The target is the bacterial CRISPR-associated endoribonuclease Cas2.

Target sequence: MYLIVSYDVPAKRTEKYRKLLACYLTHLQYSVFAGDLTEVVYRRLRQDINSLYKDTDHLVFIQTDNRRNIHVDILENGMKQEDTSHLGSAIV

Starting minibinder sequence: MSDEEVERLAAQYADTLRVILRALRRNLPGSIRRKRALLVAVKRRFVRFAKRPAKSRYPGIDLEALERELNRRGDREVRREVAEIEREAQ

Predicted starting complex, target first:
């Protein structure tokens, strides 16, 4: 899958997210990382983020399955915001 | 929060959005129409998302003004990427 992750976190926490995401993805610009991951590696990334995550942190996950489906997930307070599920499906 | 501060914050979020839209354009297959629809949908969702961290960091922020300005800048970024899609198709 192709994954894009963007974060907006307090300044003292930005380095923690940068180091974590650099293990999985390529830094683009600002607080945006992207790259191709397998489903297994993506689950591992999500577990690592869940361990780091605090209520002060806001993250956006944009992922694609099989190149025809796009899912946009917004993570806040450790919970998936469902208004973004299947956003990039057959409609886009 | 002043109009100038709203403008500055909207510009920062729009810069992030531009990077996201460009990455989607470069890395996703599909027709021009499908890609345009995707970029519009992602822009719409991102603008909605940005209000949450903005309110958290700036409780007195004029969210309506931020959304209006971010939509304006976001639509510009979508148009920029759509033009690039059209150029690549030639």
């Amino acid at each position: 899958m192709y994954l894009i992750v963007s974060y907006d976190v307090p300044a003292k926490r930005t380095e923690k997210y940068r180091k974590l995401l650099a293990c999985y993805l390529t830094h683009l610009q600002y607080s945006v990382f992207a790259g191709d991951l397998t489903e297994v590696v993506y689950r591992r990334l999500r577990q690592d983020i869940n361990s780091l995550y605090k209520d002060t942190d806001h993250l956006v996950f944009i992922q694609t399955d099989n190149r025809r489906n796009i899912h946009v997930d917004i993570l806040e307070n450790g919970m998936k915001q469902e208004d973004t599920s299947h956003l990039g499906s057959a409609i886009v | 929060m002043s109009d100038e501060e709203v403008e500055r914050l909207a510009a920062q979020y729009a810069d992030t959005l531009r990077v996201i839209l460009r990455a989607l354009r470069r890395n996703l297959p599909g027709s021009i129409r499908r890609k345009r629809a995707l970029l519009v949908a992602v822009k719409r969702r991102f603008v909605r998302f940005a209000k949450r961290p903005a309110k958290s960091r700036y409780p007195g922020i004029d969210l309506e003004a931020l959304e209006r300005e971010l939509n304006r800048r976001g639509d510009r970024e979508v148009r920029r990427e759509v033009a690039e899609i059209e150029r690549e198709a030639q």

All structures and binding effects described here are predicted by computation, and none has been measured in a laboratory.

## Variant 1: P29R

With P29R, the binder is predicted to bind more tightly. In the loop after its first helix, proline only rests against the target's R67. Arginine lies along both R67 and R68, and a backbone-to-backbone hydrogen bond forms with R67. Replacing proline frees a backbone NH and relaxes the loop, which may outweigh placing like charges together. The binder's N27 also gains a hydrogen bond to R67. This becomes the working design.

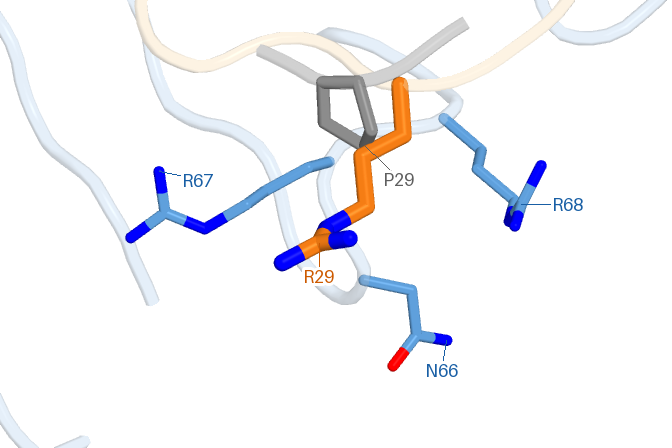
P29R beside target N66, R67 and R68, with the old side chain gray, the new one orange and target residues blue. In every panel, a dashed line is a polar contact in that particular model; the text counts only contacts that most of the models share.

## Variant 2: R29H+R45S+F49I

R29H+R45S+F49I is predicted to bind much more weakly, and no reliable pose emerges. In the working design, R29 holds the target's R67 and R68. On the second helix, R45 touches target V72 and pairs with D83, while F49 covers target H58, L59, V60 and I74. Losing that broad aromatic contact is a plausible cause, but the edits cannot be separated. None is kept.

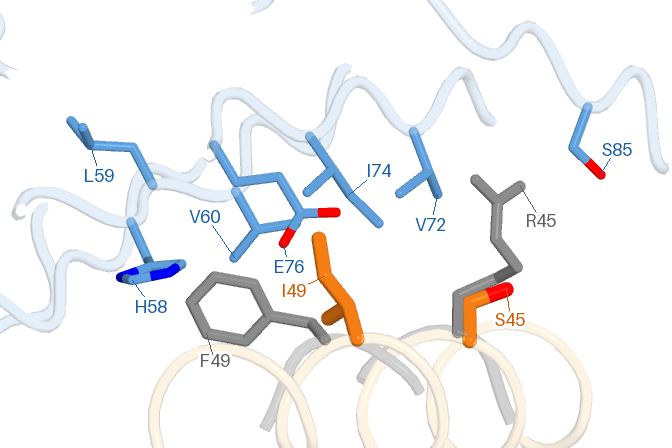
F49I and R45S laid onto the earlier pose, near target H58, L59, V60, V72 and I74.

## Variant 3: F46Q

F46Q alone leaves a binder predicted to bind far more weakly, with no dependable placement on the target. F46, in the second helix, only grazes the target's S6, so direct contacts do not explain the loss. The ring may support the binder's own fold or shelter nearby nonpolar surface, jobs that polar glutamine would do poorly. F46 stays.

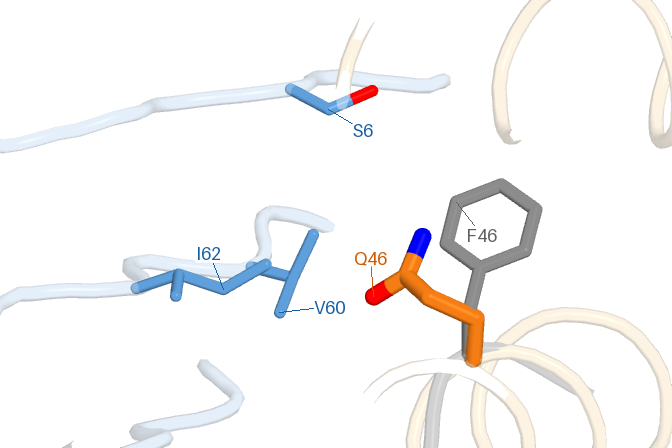
F46Q laid onto the earlier pose, with target S6, V60 and I62.

## Variant 4: L38N

Predicted binding is about the same with L38N. Leucine, in the second helix, sits against the target's I70 and L87. Asparagine keeps I70, gives up L87 and hydrogen-bonds to the backbone of target R68, while the binder's R34 loses its own bond to that backbone. The exchange appears to balance out, and the edit is not adopted here.

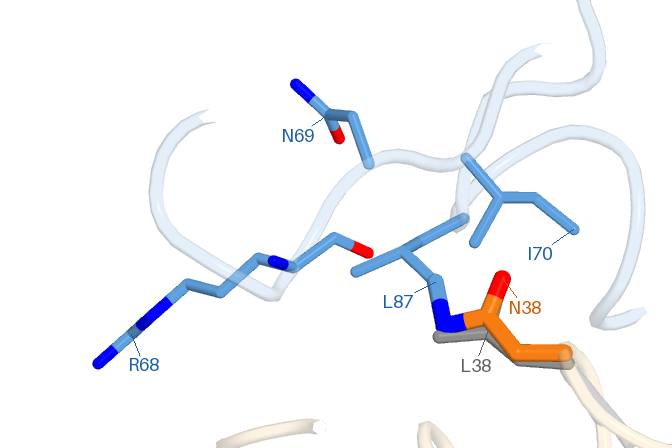
L38N with target R68, N69, I70 and L87.

## Variant 5: N27E+R34E+L38N

Combining N27E+R34E+L38N gives a design predicted to bind more tightly. At the end of the first helix, E27 stays against the target's Y2 and replaces asparagine's hydrogen bonds with a salt bridge to R67. In the second helix, R34 had bonded to the target backbone at R68 and G88, whereas E34 only brushes R68. N38 again bonds to the R68 backbone.

Since L38N alone changed little, the gain probably involves the glutamates, whose charge suits this arginine-rich target loop. Their separate contributions are unknown. All three edits enter the working design.

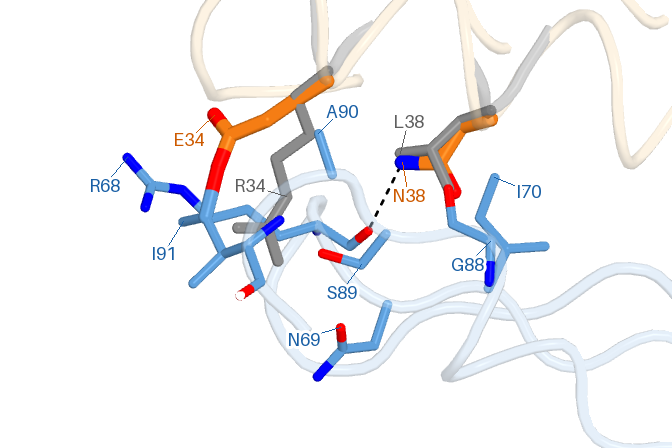
R34E and L38N near target R68, N69, I70 and G88.

## Variant 6: E27Q+A37H+R45Y

E27Q+A37H+R45Y makes little difference to predicted binding. Q27 still touches the target's Y2 and trades the salt bridge with R67 for a hydrogen bond, so a neutral polar partner seems workable. Position 37 has no lasting target contact as either residue, and Y45 meets target V72 as arginine did. The working design is unchanged.

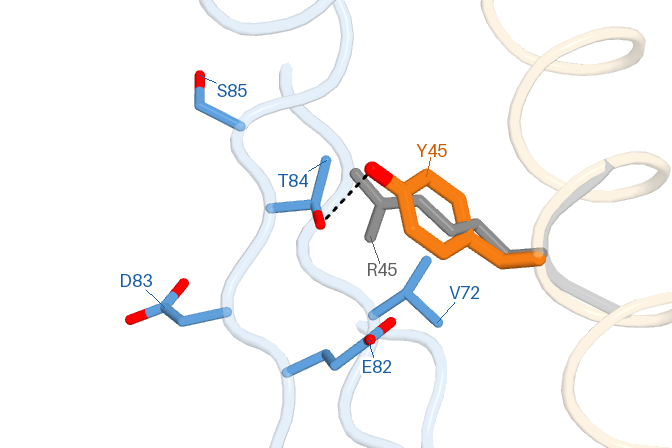
R45Y near target V72, E82 and D83.

## Variant 7: I20Y+L28W+R29E

The I20Y+L28W+R29E variant is predicted to bind much more weakly and finds no convincing pose. Before the edits, I20 in the first helix nestles among the target's I4, V32 and I62, L28 in the loop touches target R67 and I70, and R29 bonds to the R67 backbone. The large aromatics may overfill sites suited to aliphatic side chains, though R29E could also contribute. The edits are dropped.

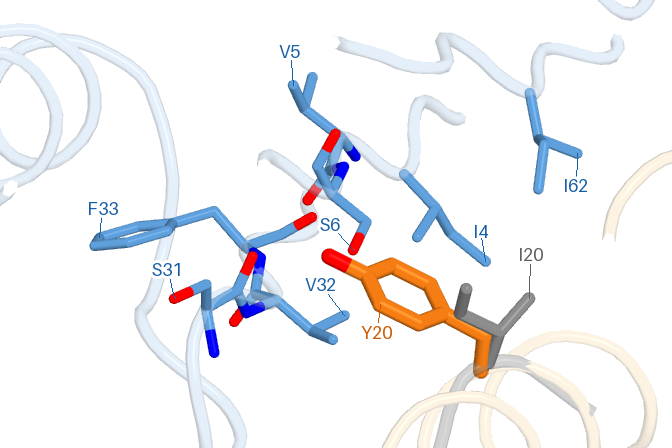
I20Y laid onto the earlier pose, among target I4, S6, V32 and I62.

## Variant 8: E27L+E34F+R45I

With E27L+E34F+R45I, the design is predicted to bind far more weakly. Each new side chain touches more of the target: L27 adds T64, F34 spreads over R68, G88 and S89, and I45 reaches I74 as well as V72. However, the salt bridge to target R67 disappears, binder I20 loses target I4 and I62, and binder L24 loses I62. Extra nonpolar contact at the edges seems a poor trade for charge pairing and central packing. None of these edits carries forward.

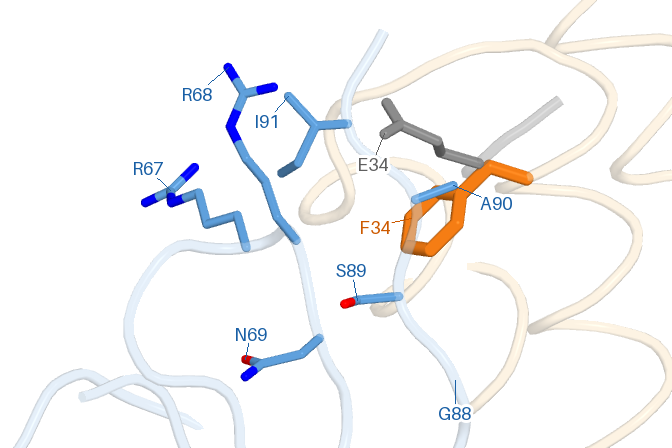
E34F near target R67, R68, G88 and S89.

## Variant 9: E34Y

On its own, E34Y is predicted to bind more weakly. Where glutamate scarcely reaches the target's R68, tyrosine lies against R68 and V92 and hydrogen-bonds to the backbone of R68 and N69. Meanwhile, binder N38 loses its bond to the R68 backbone, and binder Y13 no longer packs against target D8. The bulky ring may displace a useful interaction, and it also removes a favorable charge. E34 is retained.

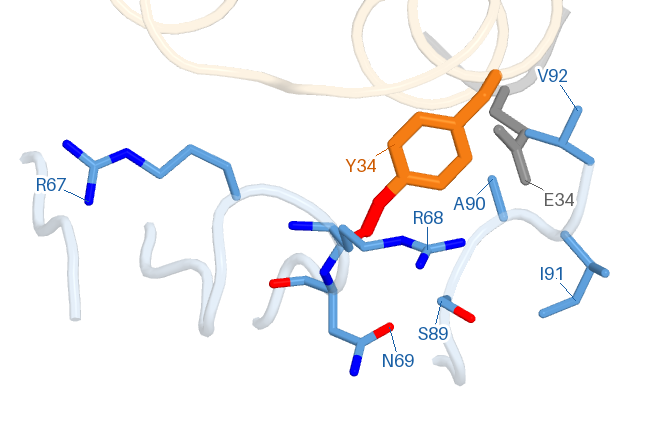
E34Y with target R68, N69 and V92.

## Variant 10: I20V+E34D+A37Y

I20V+E34D+A37Y is also predicted to bind more weakly. Valine keeps the target's I4 and V32 but falls short of I62. The shorter D34 has no stable target contact, and position 37 has none before or after its edit. An underfilled hydrophobic site at position 20 is a reasonable explanation, though it is not tested alone. The working design stands.

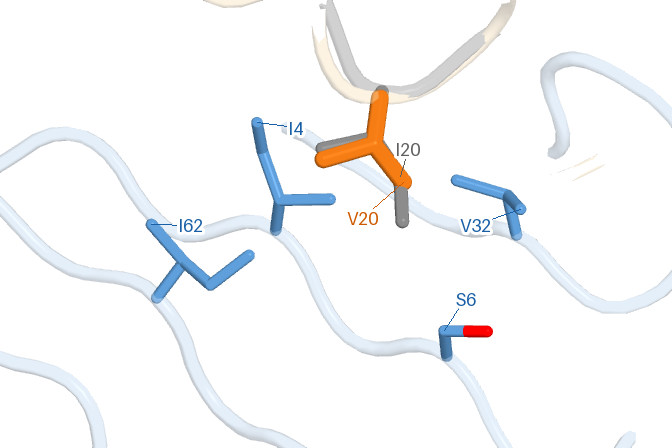
I20V among target I4, S6, V32 and I62.

## Variant 11: D15M+V42Y+R57H

The model with D15M+V42Y+R57H is predicted to bind more weakly. M15, in the first helix, touches the target's Y30 just as aspartate did. In the second helix, Y42 keeps target I62 but shifts from I70 to V72, and H57 makes a hydrogen bond to target D8 in place of a salt bridge. Binder L24 and N38 also lose packing on target I62 and I70, respectively. Crowding at 42 or the lost charge at 57 could be responsible, and the variant is set aside.

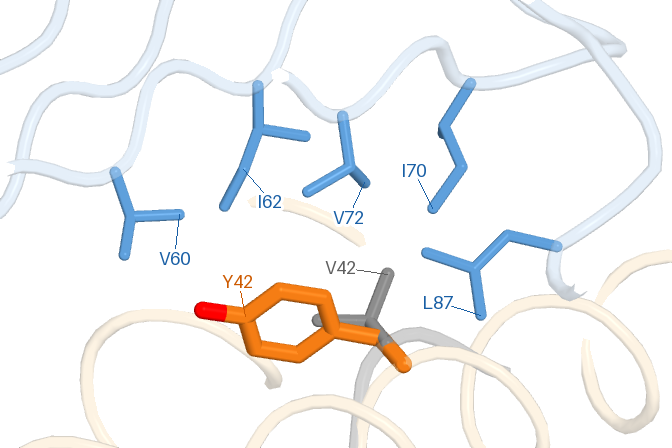
V42Y near target I62, I70 and V72.

## Variant 12: A41Y+K51M+R52A

A41Y+K51M+R52A, all in the second helix, is predicted to bind more tightly. A41 has no consistent target contact, whereas tyrosine reaches the hydrophobic I70 and V72 of the target. Position 51 stays clear of the interface. A52 gives up arginine's salt bridge to target E76, while binder R57 gains hydrogen bonds to the target backbone at D8 and T56. The added tyrosine packing is a likely contributor, but no variant isolates it. All three edits join the working design.

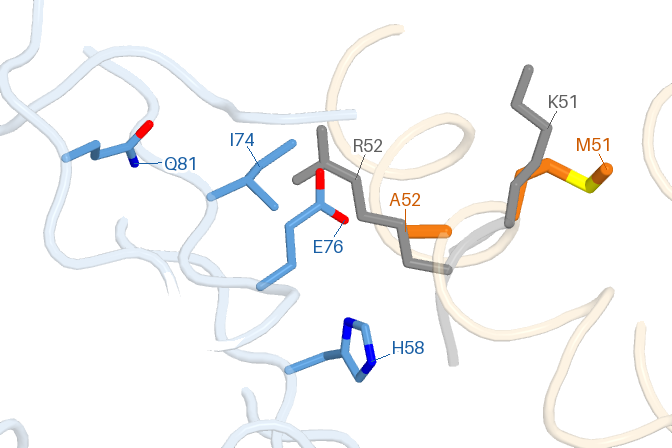
R52A and K51M near target H58, I74, E76 and Q81.

## Variant 13: E34S+R45E+A52R

No clear change in predicted binding follows E34S+R45E+A52R. E34, which now forms a salt bridge with the target's R68, becomes a serine with no steady contact. R52 restores the bridge to target E76, and E45 touches target V72 despite its reversed charge. The lost and regained bridges may cancel, or both may matter little. The edits are not kept.

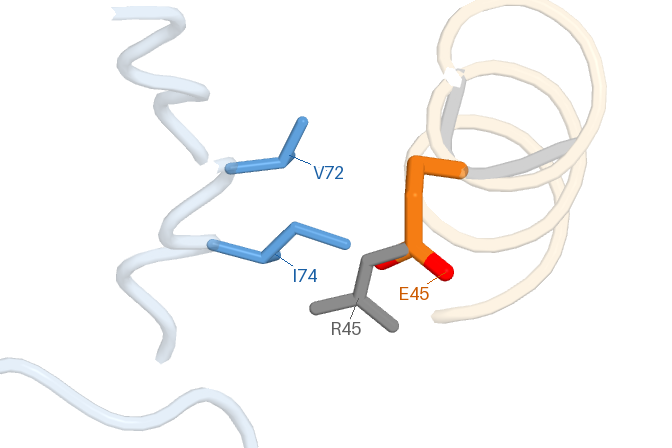
R45E beside target V72 and I74.

## Variant 14: E34S+R45E+R57K

Predicted binding also holds steady with E34S+R45E+R57K. S34 again lets go of the target's R68, and E45 stays on target V72. K57 preserves the salt bridge to target D8 but lacks arginine's backbone hydrogen bonds. With no new bridge to compensate, this suggests that the pairing at 34 is dispensable and that positive charge does most of the work at 57. The working design remains as it is.

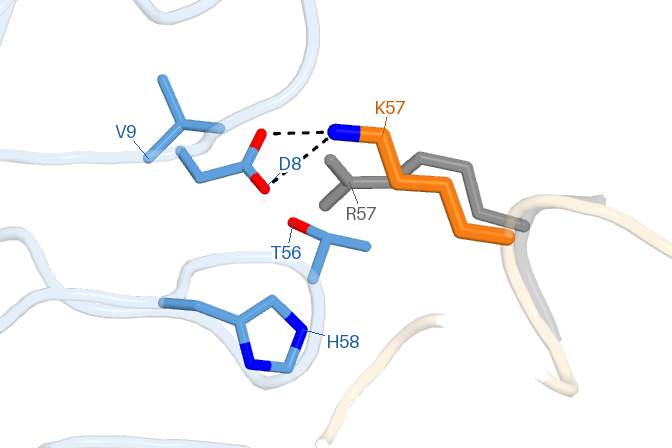
R57K with target D8, V9, T56 and H58.

## Variant 15: R29Y+F49W+A52K

R29Y+F49W+A52K is predicted to bind about as tightly as the working design. Y29 keeps the backbone bond to the target's R67, which supports the idea that this position acts mainly through its backbone. W49 covers the same patch as phenylalanine, adding target S6 and a hydrogen bond to the L59 backbone. K52 touches target I74 and pairs with E76. These additions bring no net gain and are not adopted.

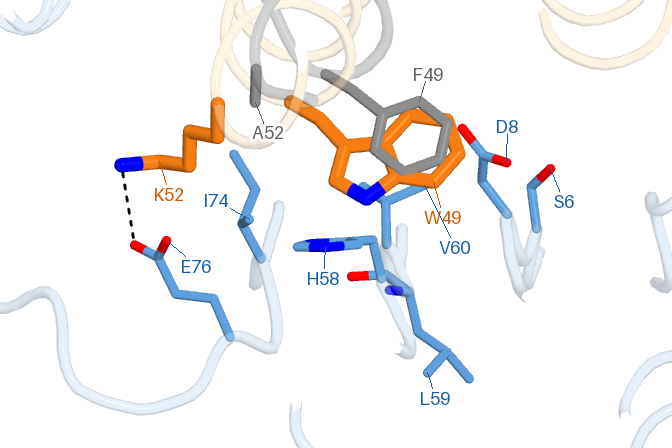
F49W and A52K with target S6, H58, L59, V60, I74 and E76.

## Variant 16: L24W+F49L+R57S

With L24W+F49L+R57S, the binder is predicted to bind much more weakly, and its pose becomes unreliable. L24, in the first helix, had rested on the target's I4 and I62. F49 had spanned target Y7, D8, H58 to V60 and I74, with R57 pairing to D8 nearby. Removing both ring and charge may unfasten that end of the interface, though the bulk at 24 could share the blame. All three edits are discarded.

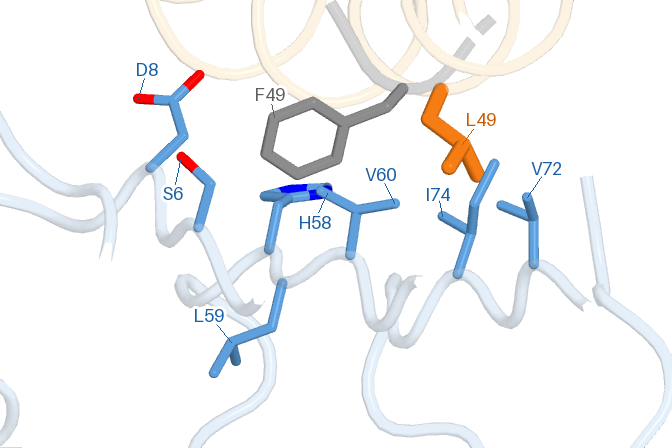
F49L laid onto the earlier pose, near target D8, H58, L59, V60 and I74.

## Variant 17: L24W

By itself, L24W is predicted to bind more weakly. Tryptophan keeps leucine's contacts with the target's I4 and I62 and extends to Y2, Q63, T64 and I70. The contact list does not explain the loss, though so large a ring may fit with strain. The milder result suggests that F49L, R57S or both added to the preceding variant's collapse. L24 stays.

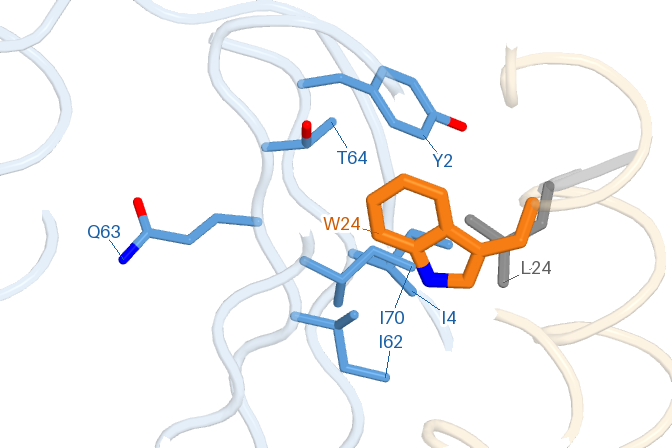
L24W among target Y2, I4, I62, Q63, T64 and I70.

## The final design

The best design is variant 12, carrying N27E+P29R+R34E+L38N+A41Y+K51M+R52A. It has a confidently modelled interface and is predicted to bind much more tightly than the starting design.

Final sequence: MSDEEVERLAAQYADTLRVILRALRRELRGSIREKRANLVYVKRRFVRFAMAPAKSRYPGIDLEALERELNRRGDREVRREVAEIEREAQ

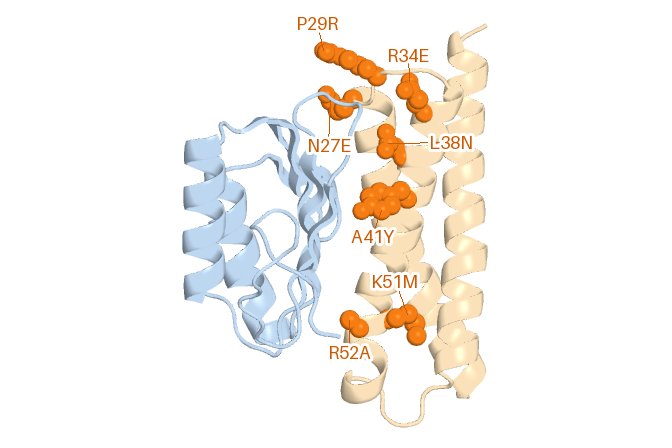
The final complex, with the target pale blue, the binder pale orange and side chains that differ from the start as orange spheres.

## What the target wants from a binder

The predictions favor well-fitted hydrophobic side chains on the target's strands. Binder V19, I20, L24 and V42 cover the surface around target I4, V32 and I62, and Y41 extends the cover to I70 and V72. Isoleucine at 20 and leucine at 24 fare best among the residues tried. Position 49 appears to need an aromatic ring over target H58 to V60 and I74, and F46 is worth preserving despite its slight contact.

Around these, the models favor a positive residue at 57 for target D8 and a non-proline residue at 29 whose backbone can bond to target R67. Glutamate or glutamine at 27 and asparagine at 38 suit the same target loop. Glutamate or serine serves at 34, while 45 and 52 accept varied side chains.

The changes to avoid are aromatic bulk at 20, 24 or 34, an aliphatic residue at 49 and a polar one at 46, although the evidence at 20 and 49 comes only from combined edits. Touching more of the target does not by itself improve predicted binding.